A tryptophan sat in a loop at one end of the site, beside a stretch of helical surface rich in leucine and phenylalanine. It belonged to our target, a WXG100 family type VII secretion protein from Heyndrickxia coagulans. Every structure and every effect on binding here was predicted by computer, and none was measured.

The target's sequence was: MNVPSDVLQAKDQNKNGPGADQNVFLHRLKKTKPSQLSTELSFTTAQKDKMMVAGQIRMTPEELKAKAQRYGNAGQQIEQLLRDLTNLQNELRGEWEGRAFQGFDDQFNQLKPKVQNFAQLMHDINTQLNKTADAVAQHDEELSRNFGLQ

The starting minibinder, of 83 residues, was: MKKLKDMTIDELNQFLNDNELILELIYQIIILKELKKKKEELEKEGFTPEEIDEIIEEIGEEKPSLEEFIEENEEIIDEYFGL

Here is the predicted structure of the unmutated complex.
Amino acid sequence: MNVPSDVLQAKDQNKNGPGADQNVFLHRLKKTKPSQLSTELSFTTAQKDKMMVAGQIRMTPEELKAKAQRYGNAGQQIEQLLRDLTNLQNELRGEWEGRAFQGFDDQFNQLKPKVQNFAQLMHDINTQLNKTADAVAQHDEELSRNFGLQ
Amino acid sequence: MKKLKDMTIDELNQFLNDNELILELIYQIIILKELKKKKEELEKEGFTPEEIDEIIEEIGEEKPSLEEFIEENEEIIDEYFGL
Repeated sequence: MNVPSDVLQAKDQNKNGPGADQNVFLHRLKKTKPSQLSTELSFTTAQKDKMMVAGQIRMTPEELKAKAQRYGNAGQQIEQLLRDLTNLQNELRGEWEGRAFQGFDDQFNQLKPKVQNFAQLMHDINTQLNKTADAVAQHDEELSRNFGLQ
Repeated sequence: MKKLKDMTIDELNQFLNDNELILELIYQIIILKELKKKKEELEKEGFTPEEIDEIIEEIGEEKPSLEEFIEENEEIIDEYFGL
């Protein structure tokens, strides 16, 4: 896993012949995959860190709520994808009993809880950012009343 | 985020690693839809249920890997990610 450039250099293997050997190599790398997720999560963690370094970076309540909405939207999109796959699996499970479907059903059962946990994380981040936005707005309002500050 | 075709090798590797679960969801949805469509076509052509099961099982055993799917379907994946 420490040679990502070698994996993508196989992309030039879209041509015939030699690409078959490197395609098998890429397939083996996929079987040892780390289960890492989404740049949206990394982005949110970085934004939280900037808020915690208070005084250097200001986020308004409106900016916090806009970011919260982005995480809520991501969670909803992930849940819709999972619903679509679940509906397909349920429909086909009643109609298909071949080994190919069983393999897909096994992969689905392994994937589902991981995806549910990730979607829930997006919703939890949405909730936390909205709470932070409300707290910031309330604090700013108190300061403005007490001191006439801008 | 840029489209998959505009990413450097390092950016594409990071994208694949960061989005593996979502990409697996998209992969399974599209593969199953294609297999369902094929099943329906064979039914219209008059194949028996037993014949259809054998044909689709063989096709399913030869399905592309996730990476092959991504390489051949970059535009579809861009659309799912709003790129």

The binder laid its first helix along the target, reaching from I78 and K114 to that tryptophan, W96. All substitutions were made in the binder, each time in the running best, which at first was the starting design.

We began with Y80F, probably as good a binder as the running best. In the third helix, either ring rested against the target's L81, suggesting that the hydroxyl added little. We kept the tyrosine.

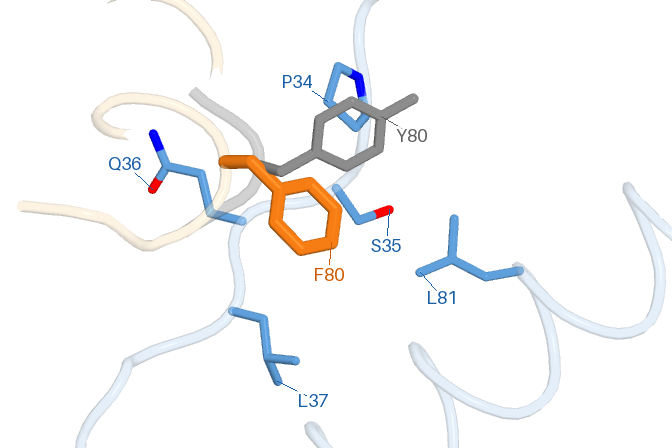
Y80F near the target's P34, L37 and L81, with the old side chain gray, the new one orange and target residues blue. Dashes in these pictures mark polar contacts in a single prediction; the description keeps to bonds found in a majority of the models.

With L21Q, G60F, L66D and E68Q together, the predicted hold on the target was far weaker. The binder's L21 had lain against the target's K114 and its G60 had grazed A100, while the other two had no stable contact. No reliable complex emerged, so no single substitution could be blamed.

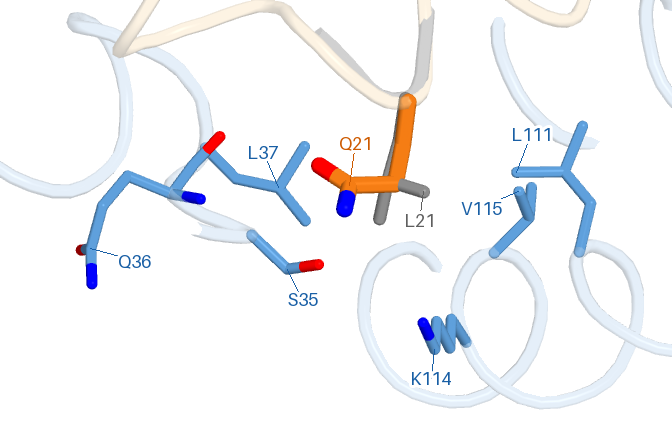
L21Q, overlaid on the earlier complex, near the target's L111, K114 and V115.

When it came to L21R with Q28I, predicted binding got much worse. In the first helix, R21 brought its positive charge close to the target's K114, and position 28 moved from the target's L85 to F104, Q107 and F108. The binder's L25, I29 and L32 each lost a leucine partner. Repulsion and disturbed packing were both plausible causes.

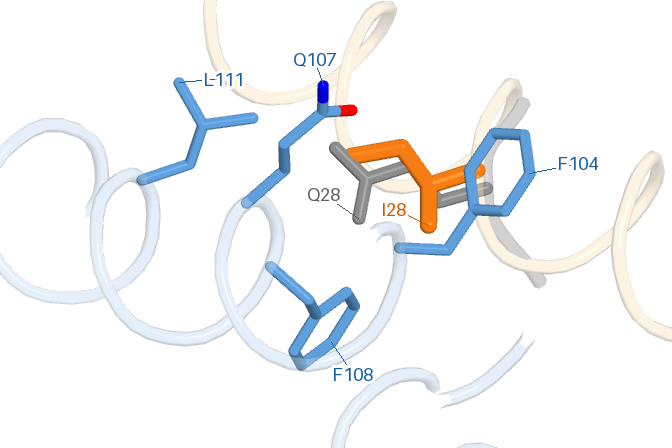
Q28I beside the target's F104, Q107, F108 and L111.

As for D18W with E68V, the design was predicted to bind far more loosely. Neither original residue had held the target consistently, and the variant could not be placed with confidence, so the contacts offered no explanation.

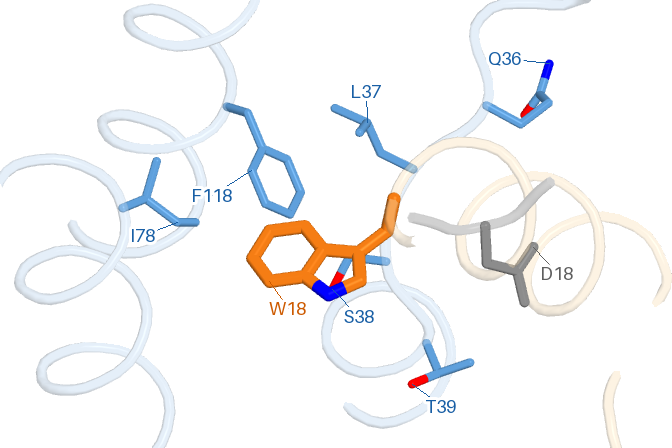
D18W, overlaid on the earlier complex, near the target's L37, I78 and F118.

After E71D, the binder was expected to hold on about as tightly as the running best. The third-helix glutamate had only brushed the target's L26, and the shorter aspartate lost that apparently dispensable touch. We stayed with E71.

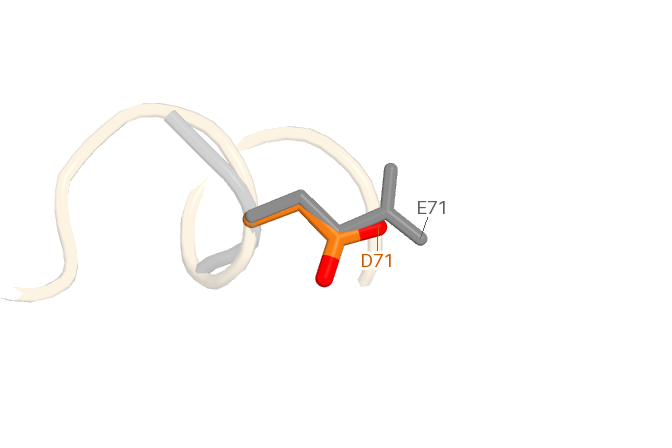
E71D, with no target residue close enough to be drawn.

The I26W variant was probably a weaker binder than the running best. In the first helix, the isoleucine had just reached the target's L81; the tryptophan leaned on P34 instead, and the binder shifted. Perhaps the large ring fitted only at a cost to the surrounding packing.

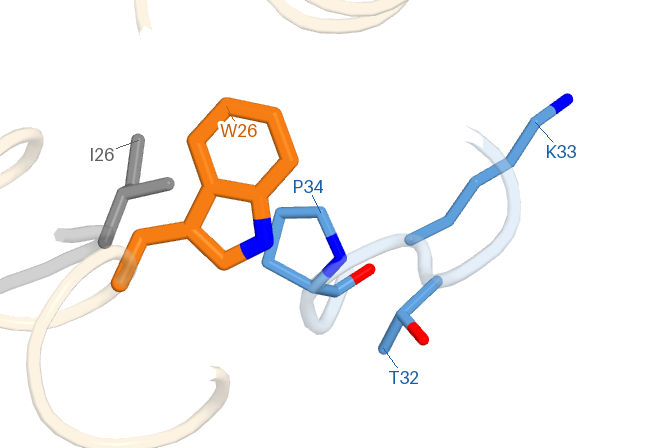
I26W beside the target's T32, K33 and P34.

In the D18M variant, the modelled hold was weaker. Where the first-helix aspartate had no lasting partner, methionine met the target's F118. The binder shifted, its L21 gaining the target's I78 and its I29 losing L81. The new hydrophobic contacts apparently did not pay for the rearrangement.

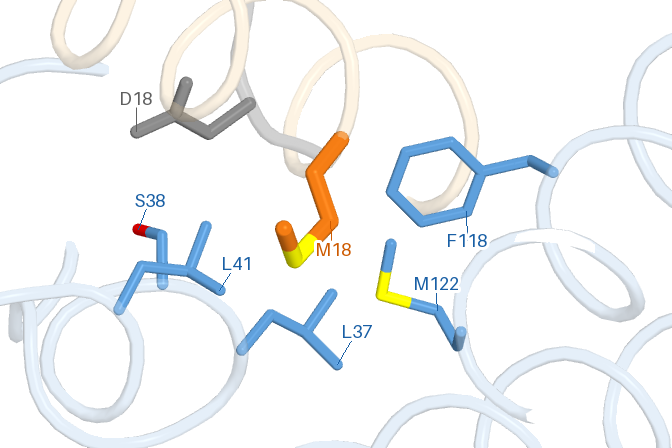
D18M near the target's L37, L41, F118 and M122.

With L12F, D53S, S65Y and L66V, predicted binding got far worse. Of the original residues, only D53 in the second helix had touched the target, lightly, at W96. There was no dependable model of the new complex, and the cause stayed unclear.

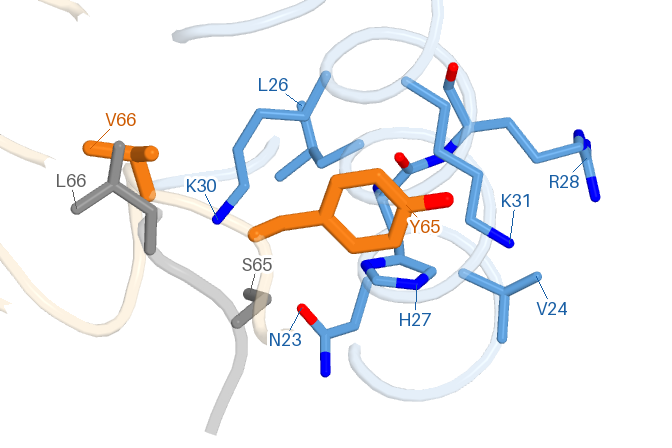
S65Y and L66V, overlaid on the earlier complex, near the target's L26, H27 and K30.

Turning to L4Q, N13I, L21V and I29E, the design was computed to bind much more loosely. The binder's L21 had met the target's K114, and its I29 had nestled against L81 and L85. A charge among those leucines would likely be costly, but with four changes and no trustworthy complex, that remained a guess.

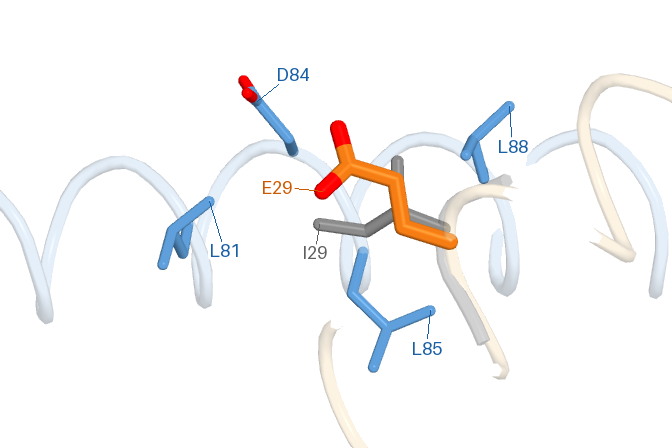
I29E, overlaid on the earlier complex, near the target's L81, D84, L85 and L88.

After I9D and I22V, the binder was predicted to hold on more tightly than the running best. In the first helix, I9 had been without a regular partner, whereas D9 formed a salt bridge with the target's R28. The smaller V22 kept its contact with I78. The binder also settled differently, bringing its E57 onto the target's A100 and its E67 onto L29. We could not divide the credit, and both substitutions went into the new running best.

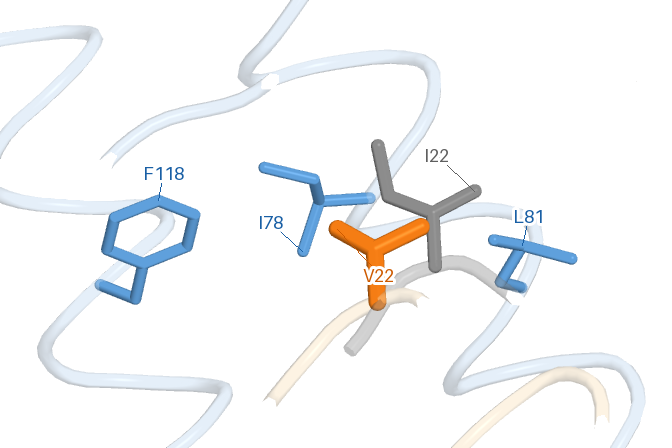
I22V beside the target's I78, L81 and F118.

The N17S variant was probably an equally good binder. In the running best, this first-helix asparagine touched the target's T32 and made a backbone-to-backbone hydrogen bond with S35. With serine, the binder sat differently and both were gone, so they seemed inessential. We retained N17.

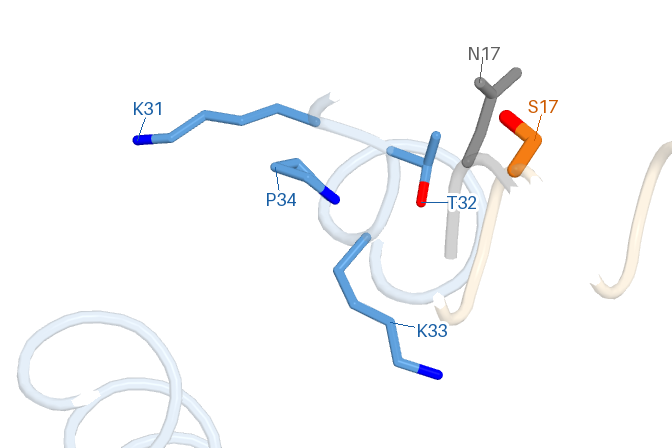
N17S near the target's K31, T32, K33 and P34.

In the E74Q variant, the predicted hold was essentially unchanged. Neither side chain engaged the target from this spot in the third helix, although the binder's Y80 slipped off the target's L81. The running best stood.

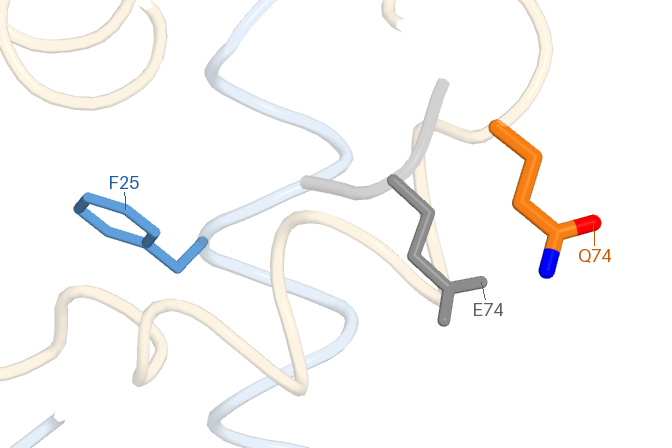
E74Q with the target's F25.

With E20F, computed binding stayed about where it was. The first-helix glutamate had rested on the target's P34, and the phenylalanine found no steady partner. Elsewhere the binder's K39 gained a salt bridge with the target's E95, perhaps offsetting the loss. We did not adopt it.

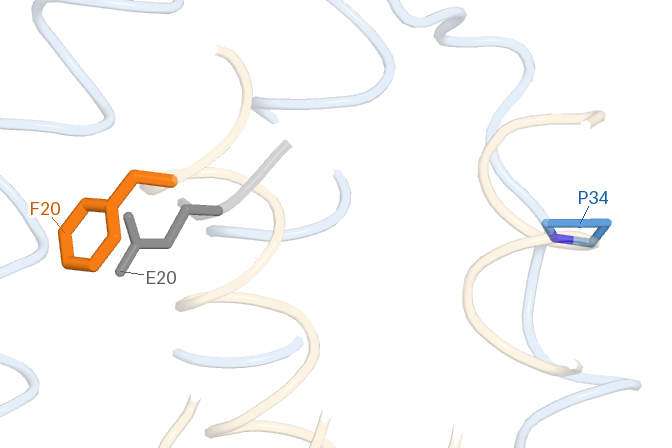
E20F with the target's P34.

As for L21P, K63R, E74Q and I76V, the design was predicted to bind more tightly. P21 covered the target's K114, V115 and F118, just as the leucine had by then. Proline often disrupts helices, but can be accommodated near the start of a helical stretch. In the binder's loop, R63 kept the lysine's contact with the target's F104 and added a hydrogen bond to Q107, which suits arginine's long reach and polar tip.

Positions 74 and 76 stayed off the interface, and E74Q alone had made little difference. The binder's V22, L25 and Q28 gained the target's F118, L85 and Q107 respectively, while its L12 lost L29. The benefit could not be pinned on one substitution, and all four were carried forward.

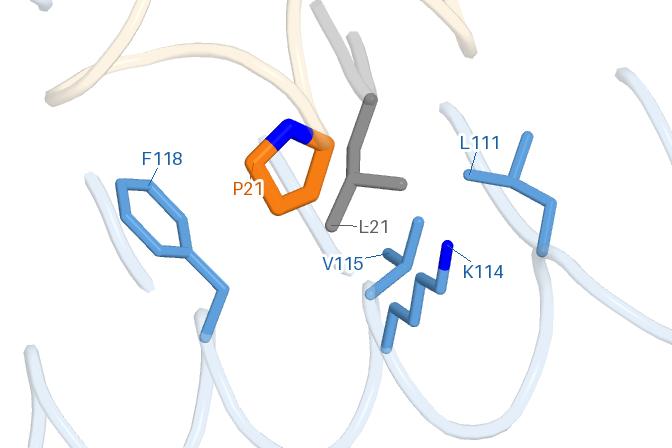
L21P beside the target's L111, K114, V115 and F118.

After K33H, D53L, E62I and R63F, the binder was expected to hold on far more loosely than the running best. Its K33 had skimmed the target's L88, its D53 had skimmed W96 and E97, and E62 had no stable contact. A phenylalanine at 63 could not reproduce the arginine's hydrogen bond to the target's Q107, but without a credible complex that was only one suspect.

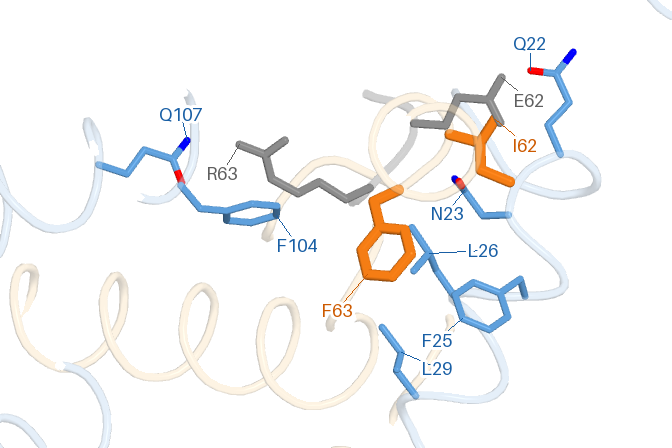
R63F and E62I, overlaid on the earlier complex, near the target's F25, L26, F104 and Q107.

The variant with M1L, L25V, Q28H and D53S was probably as good a binder as the running best. The shorter V25 lost the target's L82 but kept L81, L85, L111 and V115. H28 kept L85 and Q107, added F104, and hydrogen-bonded to Q107. Position 1 stayed clear, and S53 only grazed W96 and E97, as aspartate had. The binder's E34 also reached the target's R28, and its K39 paired with E95. Gains and losses may have cancelled, and we kept none of these substitutions.

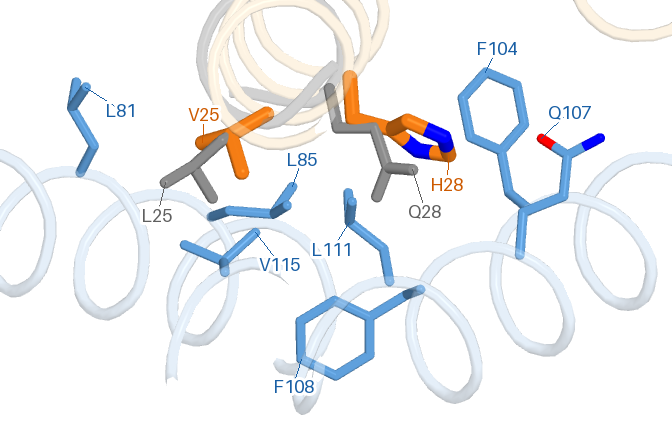
L25V and Q28H among the target's L81, L85, F104, Q107, L111 and V115.

In the D53N variant, the predicted hold on the target was stronger. The second-helix aspartate had only brushed the target's W96 and E97, whereas asparagine hydrogen-bonded to the backbone of E97. An amide can donate a hydrogen bond and brings no negative charge to that acidic loop. The bond may have been what counted, since serine had also removed the charge without a net gain, albeit alongside other changes.

The binder's E34 also gained the target's F25 and a salt bridge with R28, while its K36 lost L92 and its E57 lost packing against R99. This design became the running best.

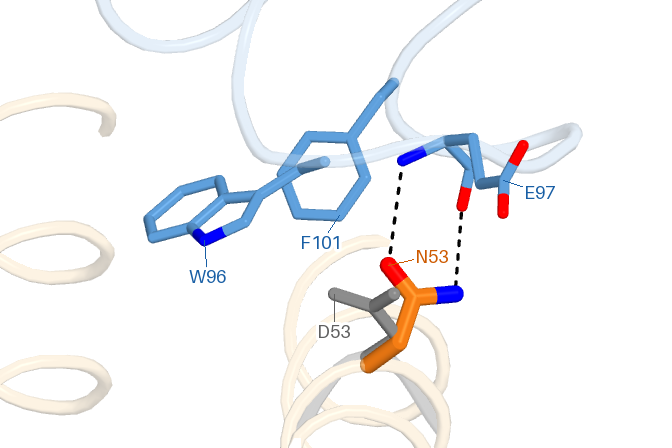
D53N beside the target's W96, E97 and F101.

That design was the best overall. It carried I9D, L21P, I22V, D53N, K63R, E74Q and I76V, had a confidently modelled interface, and was predicted to bind far better than the start.

Its sequence was: MKKLKDMTDDELNQFLNDNEPVLELIYQIIILKELKKKKEELEKEGFTPEEINEIIEEIGEERPSLEEFIEENQEVIDEYFGL

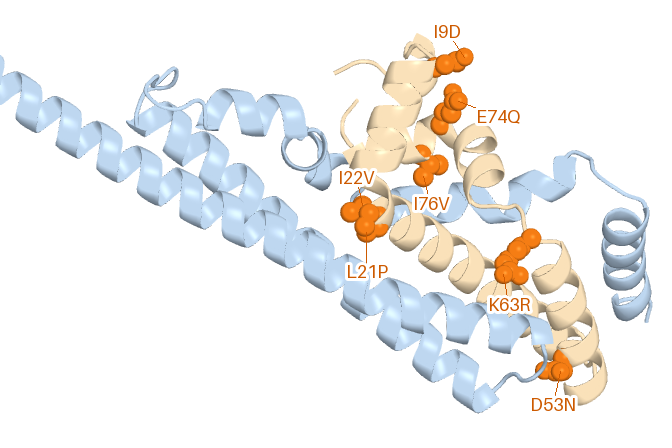
The final complex, with the target pale blue, the binder pale orange and the side chains that differ from the start as orange spheres.

So what did this target want? The predictions favored a hydrophobic stripe along the binder's first helix. P21 and V22 covered the end around the target's F118, L25 and I29 met L81 and L85, and I31, L32 and L35 gathered around F104, with L35 and the second helix's I56 against W96. Modest aliphatic side chains suited this stripe, although most of these positions were never varied alone.

Around it, the predictions favored polar groups with specific partners: an amide at binder position 53 for the backbone of the target's E97, which was the only isolated improvement, and arginine at 63 for F104 and Q107. The binder's E57 bonded to the target backbone from R99 to F101, and its E34, K36, K39 and E79 paired with the target's R28, E91, E95 and K30 respectively. The salt bridge from D9 was no longer evident in the final model.

The predictions argued against large hydrophobic side chains at binder positions 18 and 26, even where they made new contacts. Less certainly, because other changes came with them, they argued against a positive charge at 21 beside the target's K114, an acid at 29 among the leucines, and giving up the hydrogen-bonding side chain at 63.